Mutations in a minibinder against a DUF6950 family protein

The binder covered a largely helical surface of a DUF6950 family protein from Luteolibacter rhizosphaerae, where alanines and larger hydrophobic residues lay among charged side chains, with strands and loops alongside. All structures and binding outcomes described here were computed, and none was measured.

Target sequence: MNRSELLAAYLAEVWGRPYRIGQWDCILFIAEWADRLMAHETDGDRQPDFAGQLRGAYTTEREGIAIFTARTGLNAAIATGLTIHDWQLIPIRSRDIPVPDAQTPCLAPGDIILTDLHHPGIWDGAAIVAQPAKSSGLLRLHPRHALLSLRAPHQ

Starting binder, 65 residues in three helices: MIKKEFLKYYKKVKKEFKKKLKKNKKISFKDVEGYFFTSVAVKFIEENVPEEEQLKEIKLLLKLN

This is the structural model for those sequences.
Amino acid sequence: MNRSELLAAYLAEVWGRPYRIGQWDCILFIAEWADRLMAHETDGDRQPDFAGQLRGAYTTEREGIAIFTARTGLNAAIATGLTIHDWQLIPIRSRDIPVPDAQTPCLAPGDIILTDLHHPGIWDGAAIVAQPAKSSGLLRLHPRHALLSLRAPHQ
Amino acid sequence: MIKKEFLKYYKKVKKEFKKKLKKNKKISFKDVEGYFFTSVAVKFIEENVPEEEQLKEIKLLLKLN
């Protein structure tokens, strides 16, 4: 099963889950995906529990994003361009540093996207899919909102 | 006080981060400043505050930005 097929199965499984901050929200949406993707890419040799570590640990989305980014070592990855937890950090867009118009081709299905809207999502190949508050389903965001992507290692 | 200790820590870490960031020509500090501030605040609290009080202190530090 490739990443696109795994992602399609994940999105079908979680579609329609009710939003509940700290139990199922935009942070836990990407964290549960990260857990599954790492288990898949390592044939079960690594089974992280990002979602379990985050569940119940915050009361606002801003807190959840802060905890997620602190625990993934995002600051170090941004500063060095090196992988953190075997993930690659890929800069997509910056107003201060010109980037070629290859933002969409540089995104791969399953990438975790940090956006300029302060909501993370998952790139499904066509849009940034997110679990917003007060939604009965997943929301699709335009790729123009992508700032940074986190890409799991290939094995 | 946690706030004052955090602000001293943050200034030091920010200076080092911006120095390292100059080596990465693809990302500016403005693009990531919000993510940087909040994640450093969480790291500081995790390292310096008992677990049962961490969320309260995180909430206080995040109000600074």

The first candidate carried K26->G, removing a binder loop lysine that rested against target P91. The calculation favored it, and it became the current lead. The glycine only grazed target R93, so new contacts did not explain the gain; a more flexible loop may have helped.

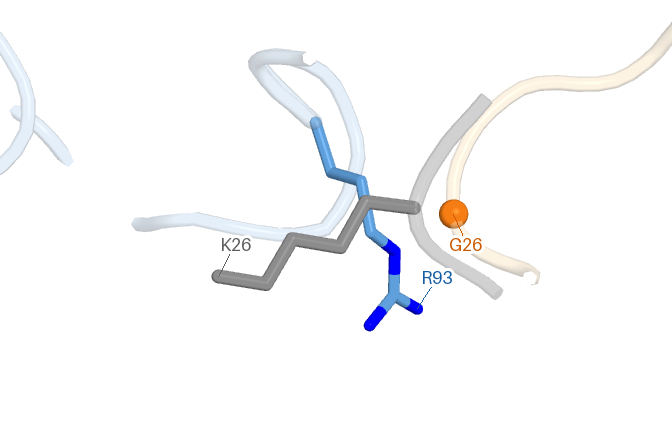
K26->G near target R93, with the old binder laid onto the new pose, the old side chain gray, the new residue orange and the target's residues blue. These views use one predicted model apiece and draw its polar contacts as dashes; only those that persist from model to model count as bonds in the text.

S39->H replaced a serine in binder helix 2 that lay against target T69. Predicted affinity was far lower, and the binder could not be placed reliably. The histidine ring may have been too bulky so close to the target helix.

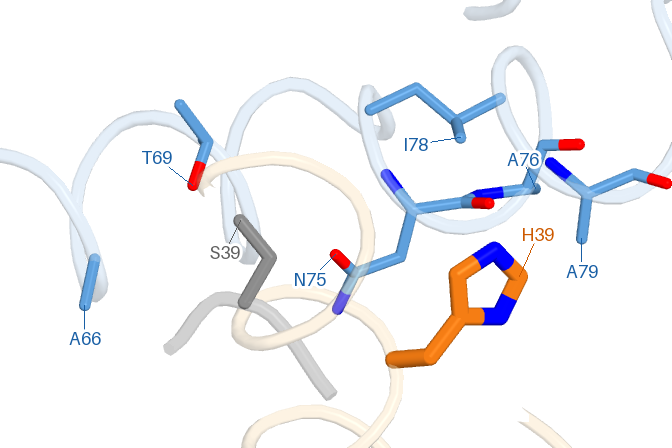
S39->H laid onto the earlier pose, near target A66, T69 and N75.

In helix 1, K20->F changed a lysine that only brushed target I78 and A79. This was strongly disfavored by the calculation. The phenylalanine met target G81 and L89 in a shifted pose, and binder V13 and N24 gained contacts, but binder D31 lost its salt bridge to target R95. The added packing apparently did not repay the rearrangement.

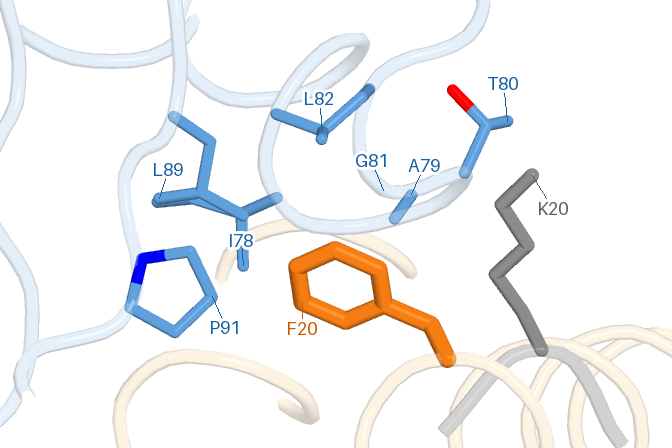
K20->F with target I78, A79, G81 and L89.

K20->Y, D31->F and Y35->H came together. Binder K20 had skimmed target I78 and A79. In helix 2, D31 had paired with target R95 and touched L147, while Y35 had nestled among target I65, L114, T115 and H118, hydrogen bonding to the T115 backbone. Predicted affinity fell sharply, with no dependable pose. Losing the salt bridge or the tyrosine's reach could have been responsible.

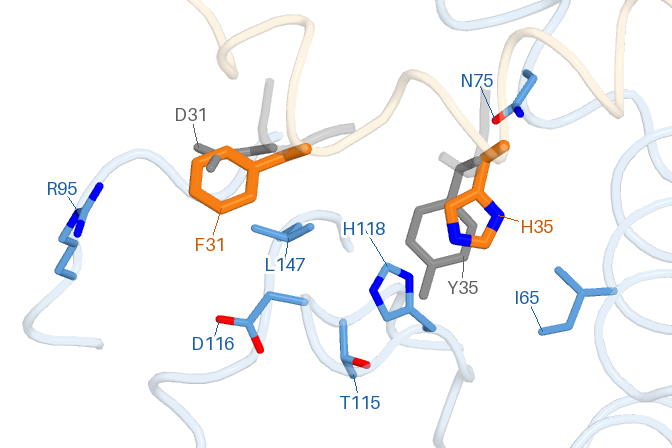
Y35->H and D31->F with target I65, R95, T115 and L147.

S39->V exchanged the serine beside target T69 for a small, branched hydrophobic residue. The calculation strongly disfavored it and found no convincing binding mode. With the rest of the binder unchanged, even this modest extra bulk may have fitted poorly.

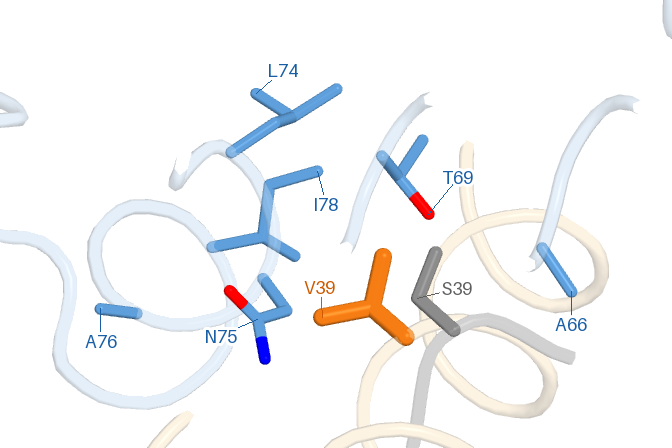
S39->V with target T69, L74 and N75.

Another candidate combined D31->E, F36->V and L55->Y. Binder D31 had bridged to target R95, F36 in helix 2 had no consistent partner, and L55 in helix 3 had leaned on target Y58. Predicted affinity was much lower and the pose uncertain. Shrinking F36 might have loosened the binder's own core, though either other mutation could have done the damage.

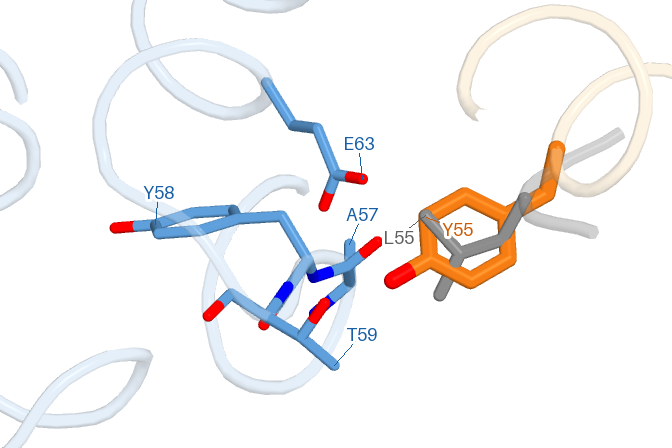
L55->Y with target Y58, T59 and E63.

I27->R, E46->D and N65->D altered a loop isoleucine lying on target P91 and L148, a helix 2 glutamate paired with target R71, and the terminal asparagine near target R62. The set was heavily disfavored by the calculation, leaving no trustworthy complex. A charge on a hydrophobic patch and a shortened salt bridge partner were both plausible causes.

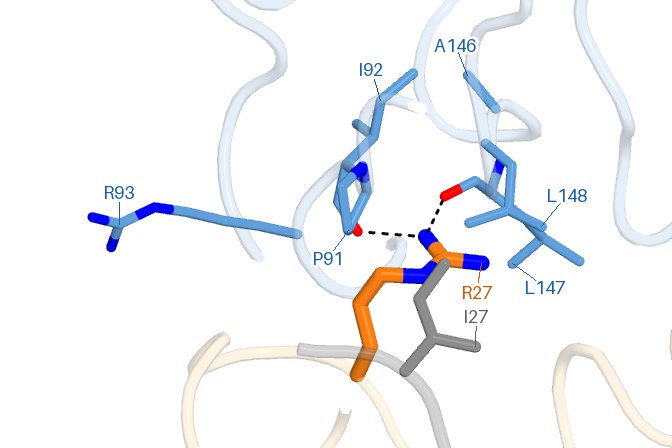
I27->R with target P91, R93 and L148.

I27->V took one carbon from the same isoleucine against target P91 and L148. Predicted affinity again dropped steeply, and no clear pose emerged. Such sensitivity suggested that this loop contact needed the full length of isoleucine.

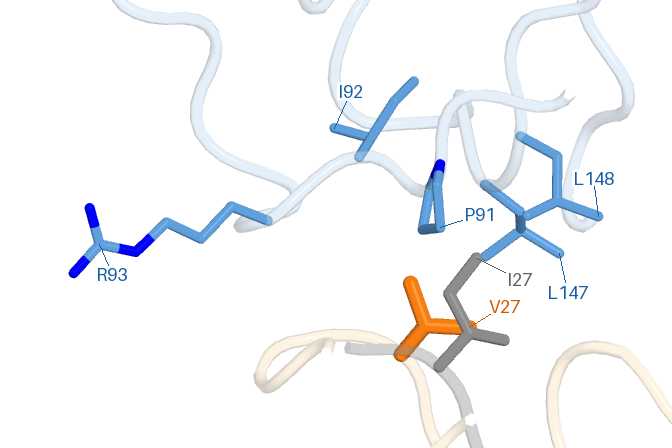
I27->V with target P91, L147 and L148.

F17->L, F36->R and L62->Y spanned all three helices. Binder F17 had touched target I78, F36 had lacked a stable contact, and L62 had lain against target R62 and E63, with a backbone hydrogen bond to the arginine. The calculation disfavored the trio by a wide margin and could not settle on a placement. Removing two aromatic rings may have weakened hydrophobic packing, but no single cause could be identified.

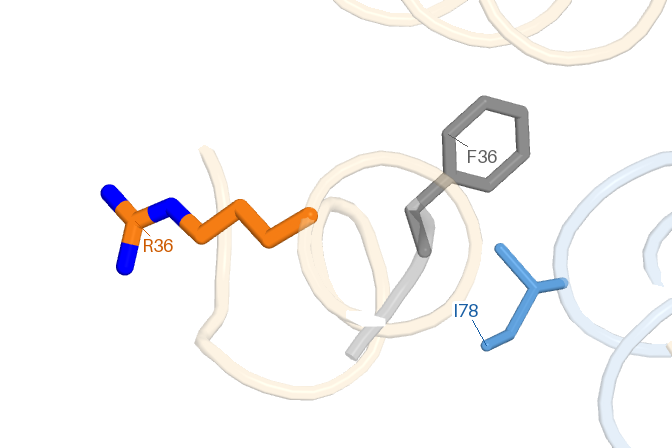
F36->R laid onto the earlier pose, near target I78.

V40->I enlarged a helix 2 valine at the fringe of target N75. Predicted affinity was essentially unchanged, and the mutation was not kept. The isoleucine made the same glancing contact, while binder I27 gained one with target I78. Position 40 seemed too peripheral for an extra carbon to matter.

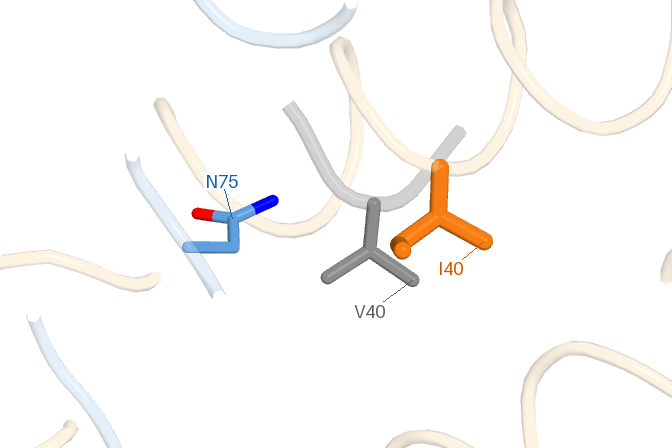
V40->I beside target N75.

Next came D31->E, G34->E and L55->V, changing the aspartate paired with target R95, a helix 2 glycine just reaching target H118, and the leucine on target Y58. Predicted affinity was far lower, without a credible pose. Glutamate may have crowded the space that glycine left open, although the mutations were not separated.

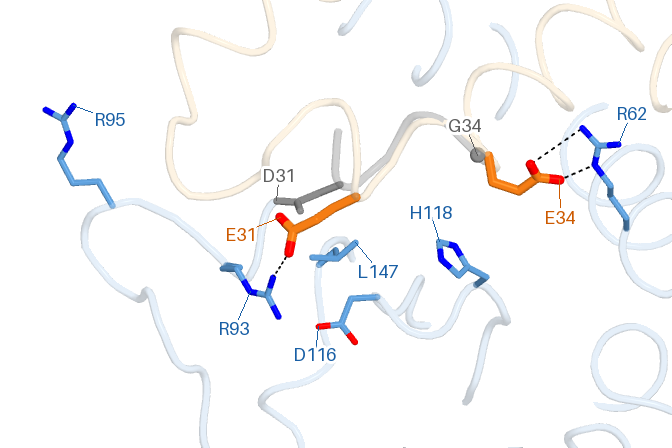
D31->E and G34->E with target R95, H118 and L147.

L55->W put tryptophan in place of the leucine against target Y58. The calculation strongly disfavored this candidate and left its position unresolved. The large ring probably did not fit where leucine had.

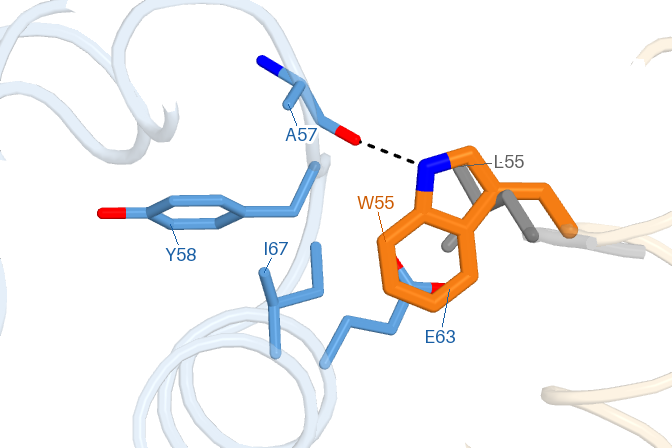
L55->W with target Y58, E63 and I67.

K20->F, T38->D and S39->V were then combined. Binder K20 had lightly touched target I78 and A79, while T38 and S39 in helix 2 had sat against target A66 and T69, respectively. Predicted affinity was higher, and this candidate, still carrying G26, became the current lead. In a shifted pose, F20 met target A77 and L82, D38 formed a salt bridge with target R62, and V39 fitted against target T69, A70 and L74. Binder V13, F17 and I58 gained contacts with target I78, L74 and I67, respectively, while binder D31 lost its hold on target R95 and L147.

K20->F and S39->V had each been strongly disfavored alone. The new salt bridge may have supported a pose in which both hydrophobic residues fitted, but T38->D was never tried alone, so the credit belonged to the combination.

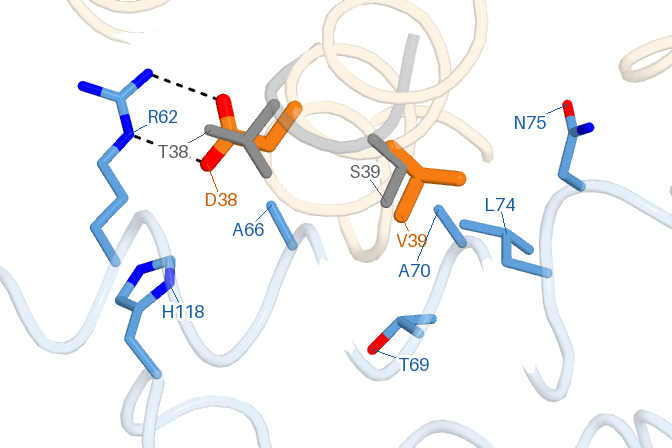
S39->V and T38->D with target R62, T69, A70 and L74.

On this background, I27->D, K43->Y and L62->W replaced the isoleucine on target P91, a helix 2 lysine against target N75, and the leucine on target R62 and E63. The calculation heavily disfavored them, yielding no reliable arrangement. Charge at position 27 was a likely liability, though the two bulky rings could also have interfered.

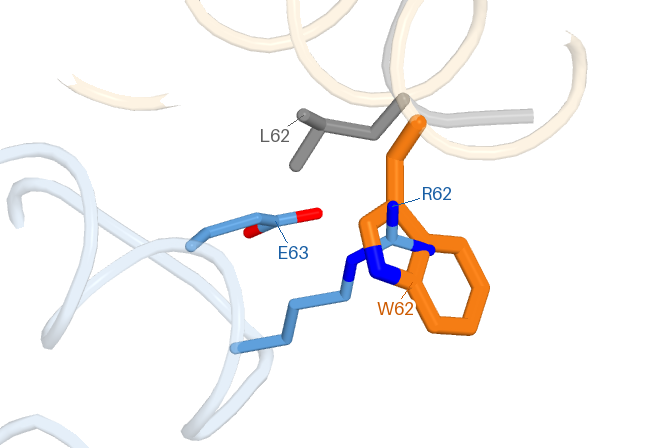
L62->W laid onto the earlier pose, near target R62 and E63.

D31->F changed an aspartate that by now only skirted target R93 and L147. Predicted affinity was lower. Phenylalanine made the same faint contacts, which left the loss unexplained; a negative charge may have been useful near the target's loop arginines.

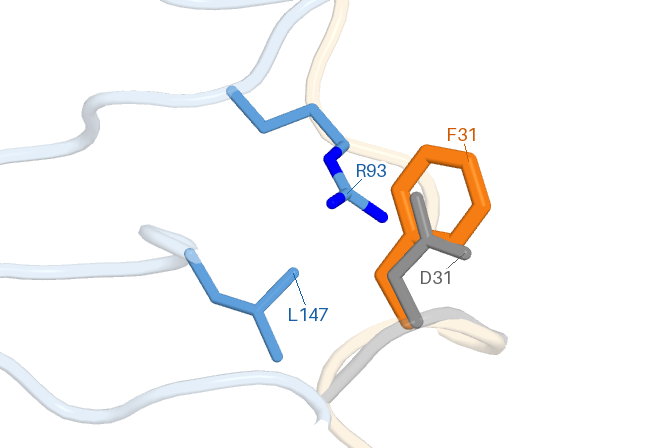
D31->F with target R93 and L147.

At the end of helix 1, K25->L replaced a lysine in marginal contact with target S94 and R95. The calculation showed no real preference, so the current lead stayed. Leucine reached target L89 and P91, binder D31 gained target L147 and a salt bridge to R93, and binder Y35 met target H118. Binder I58 lost target I67, however, and the changes may have offset one another.

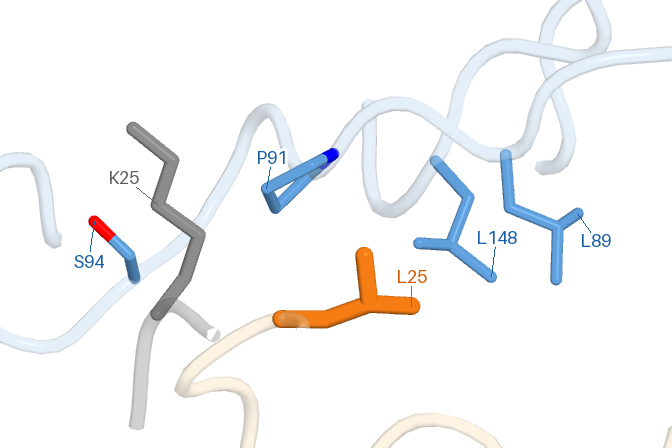
K25->L with target L89, P91 and S94.

K59->A truncated a helix 3 lysine that hydrogen bonded to target T59 and formed a salt bridge with target E63. Predicted affinity was much lower. Alanine made no lasting contact, and the pose moved: binder F20, K25 and D31 found new partners, but F17, V32 and F36 lost hydrophobic contacts. The lysine probably helped hold the whole binder in register.

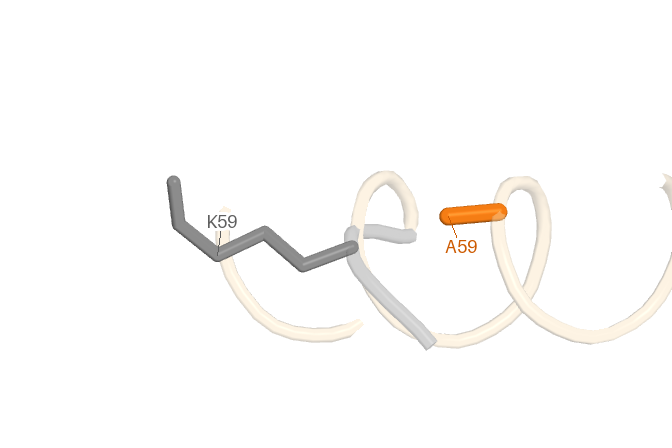
K59->A, with the old binder laid onto the new pose and no target residue close enough to draw.

The best design overall carried K26->G together with K20->F, T38->D and S39->V. Its predicted affinity was far higher than that of the starting binder, and its interface was modelled with confidence.

Final sequence: MIKKEFLKYYKKVKKEFKKFLKKNKGISFKDVEGYFFDVVAVKFIEENVPEEEQLKEIKLLLKLN

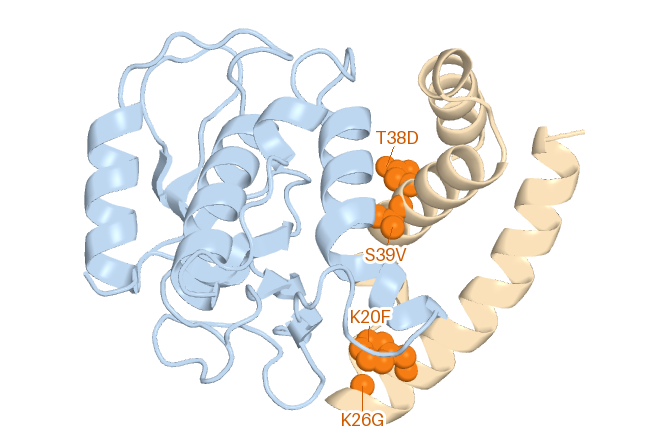
The final complex, with the target pale blue, the binder pale orange and the side chains that differ from the start as orange spheres.

For this target, the predictions favored a closely fitted hydrophobic center. Binder V13, F17, F20 and F36 covered target L74, A77, I78 and L82, while the smaller V39 and V42 lay along the target helix around A70. Binder I27 and V32 covered target P91, L147 and L148, and Y35 supplied both an aromatic ring and a hydrogen bond to the target T115 backbone. In helix 3, aliphatic L55, I58 and L62 met target Y58, I67 and R62. Complementary charges completed the interface: binder D38 with target R62, E46 with target R71, and K59 with target E63.

The predictions also favored glycine at binder position 26, and keeping F20, D38 and V39 as a set. They argued against shortening I27, removing the lysine at 59, replacing D31 with phenylalanine, or introducing histidine at 39 or tryptophan at 55.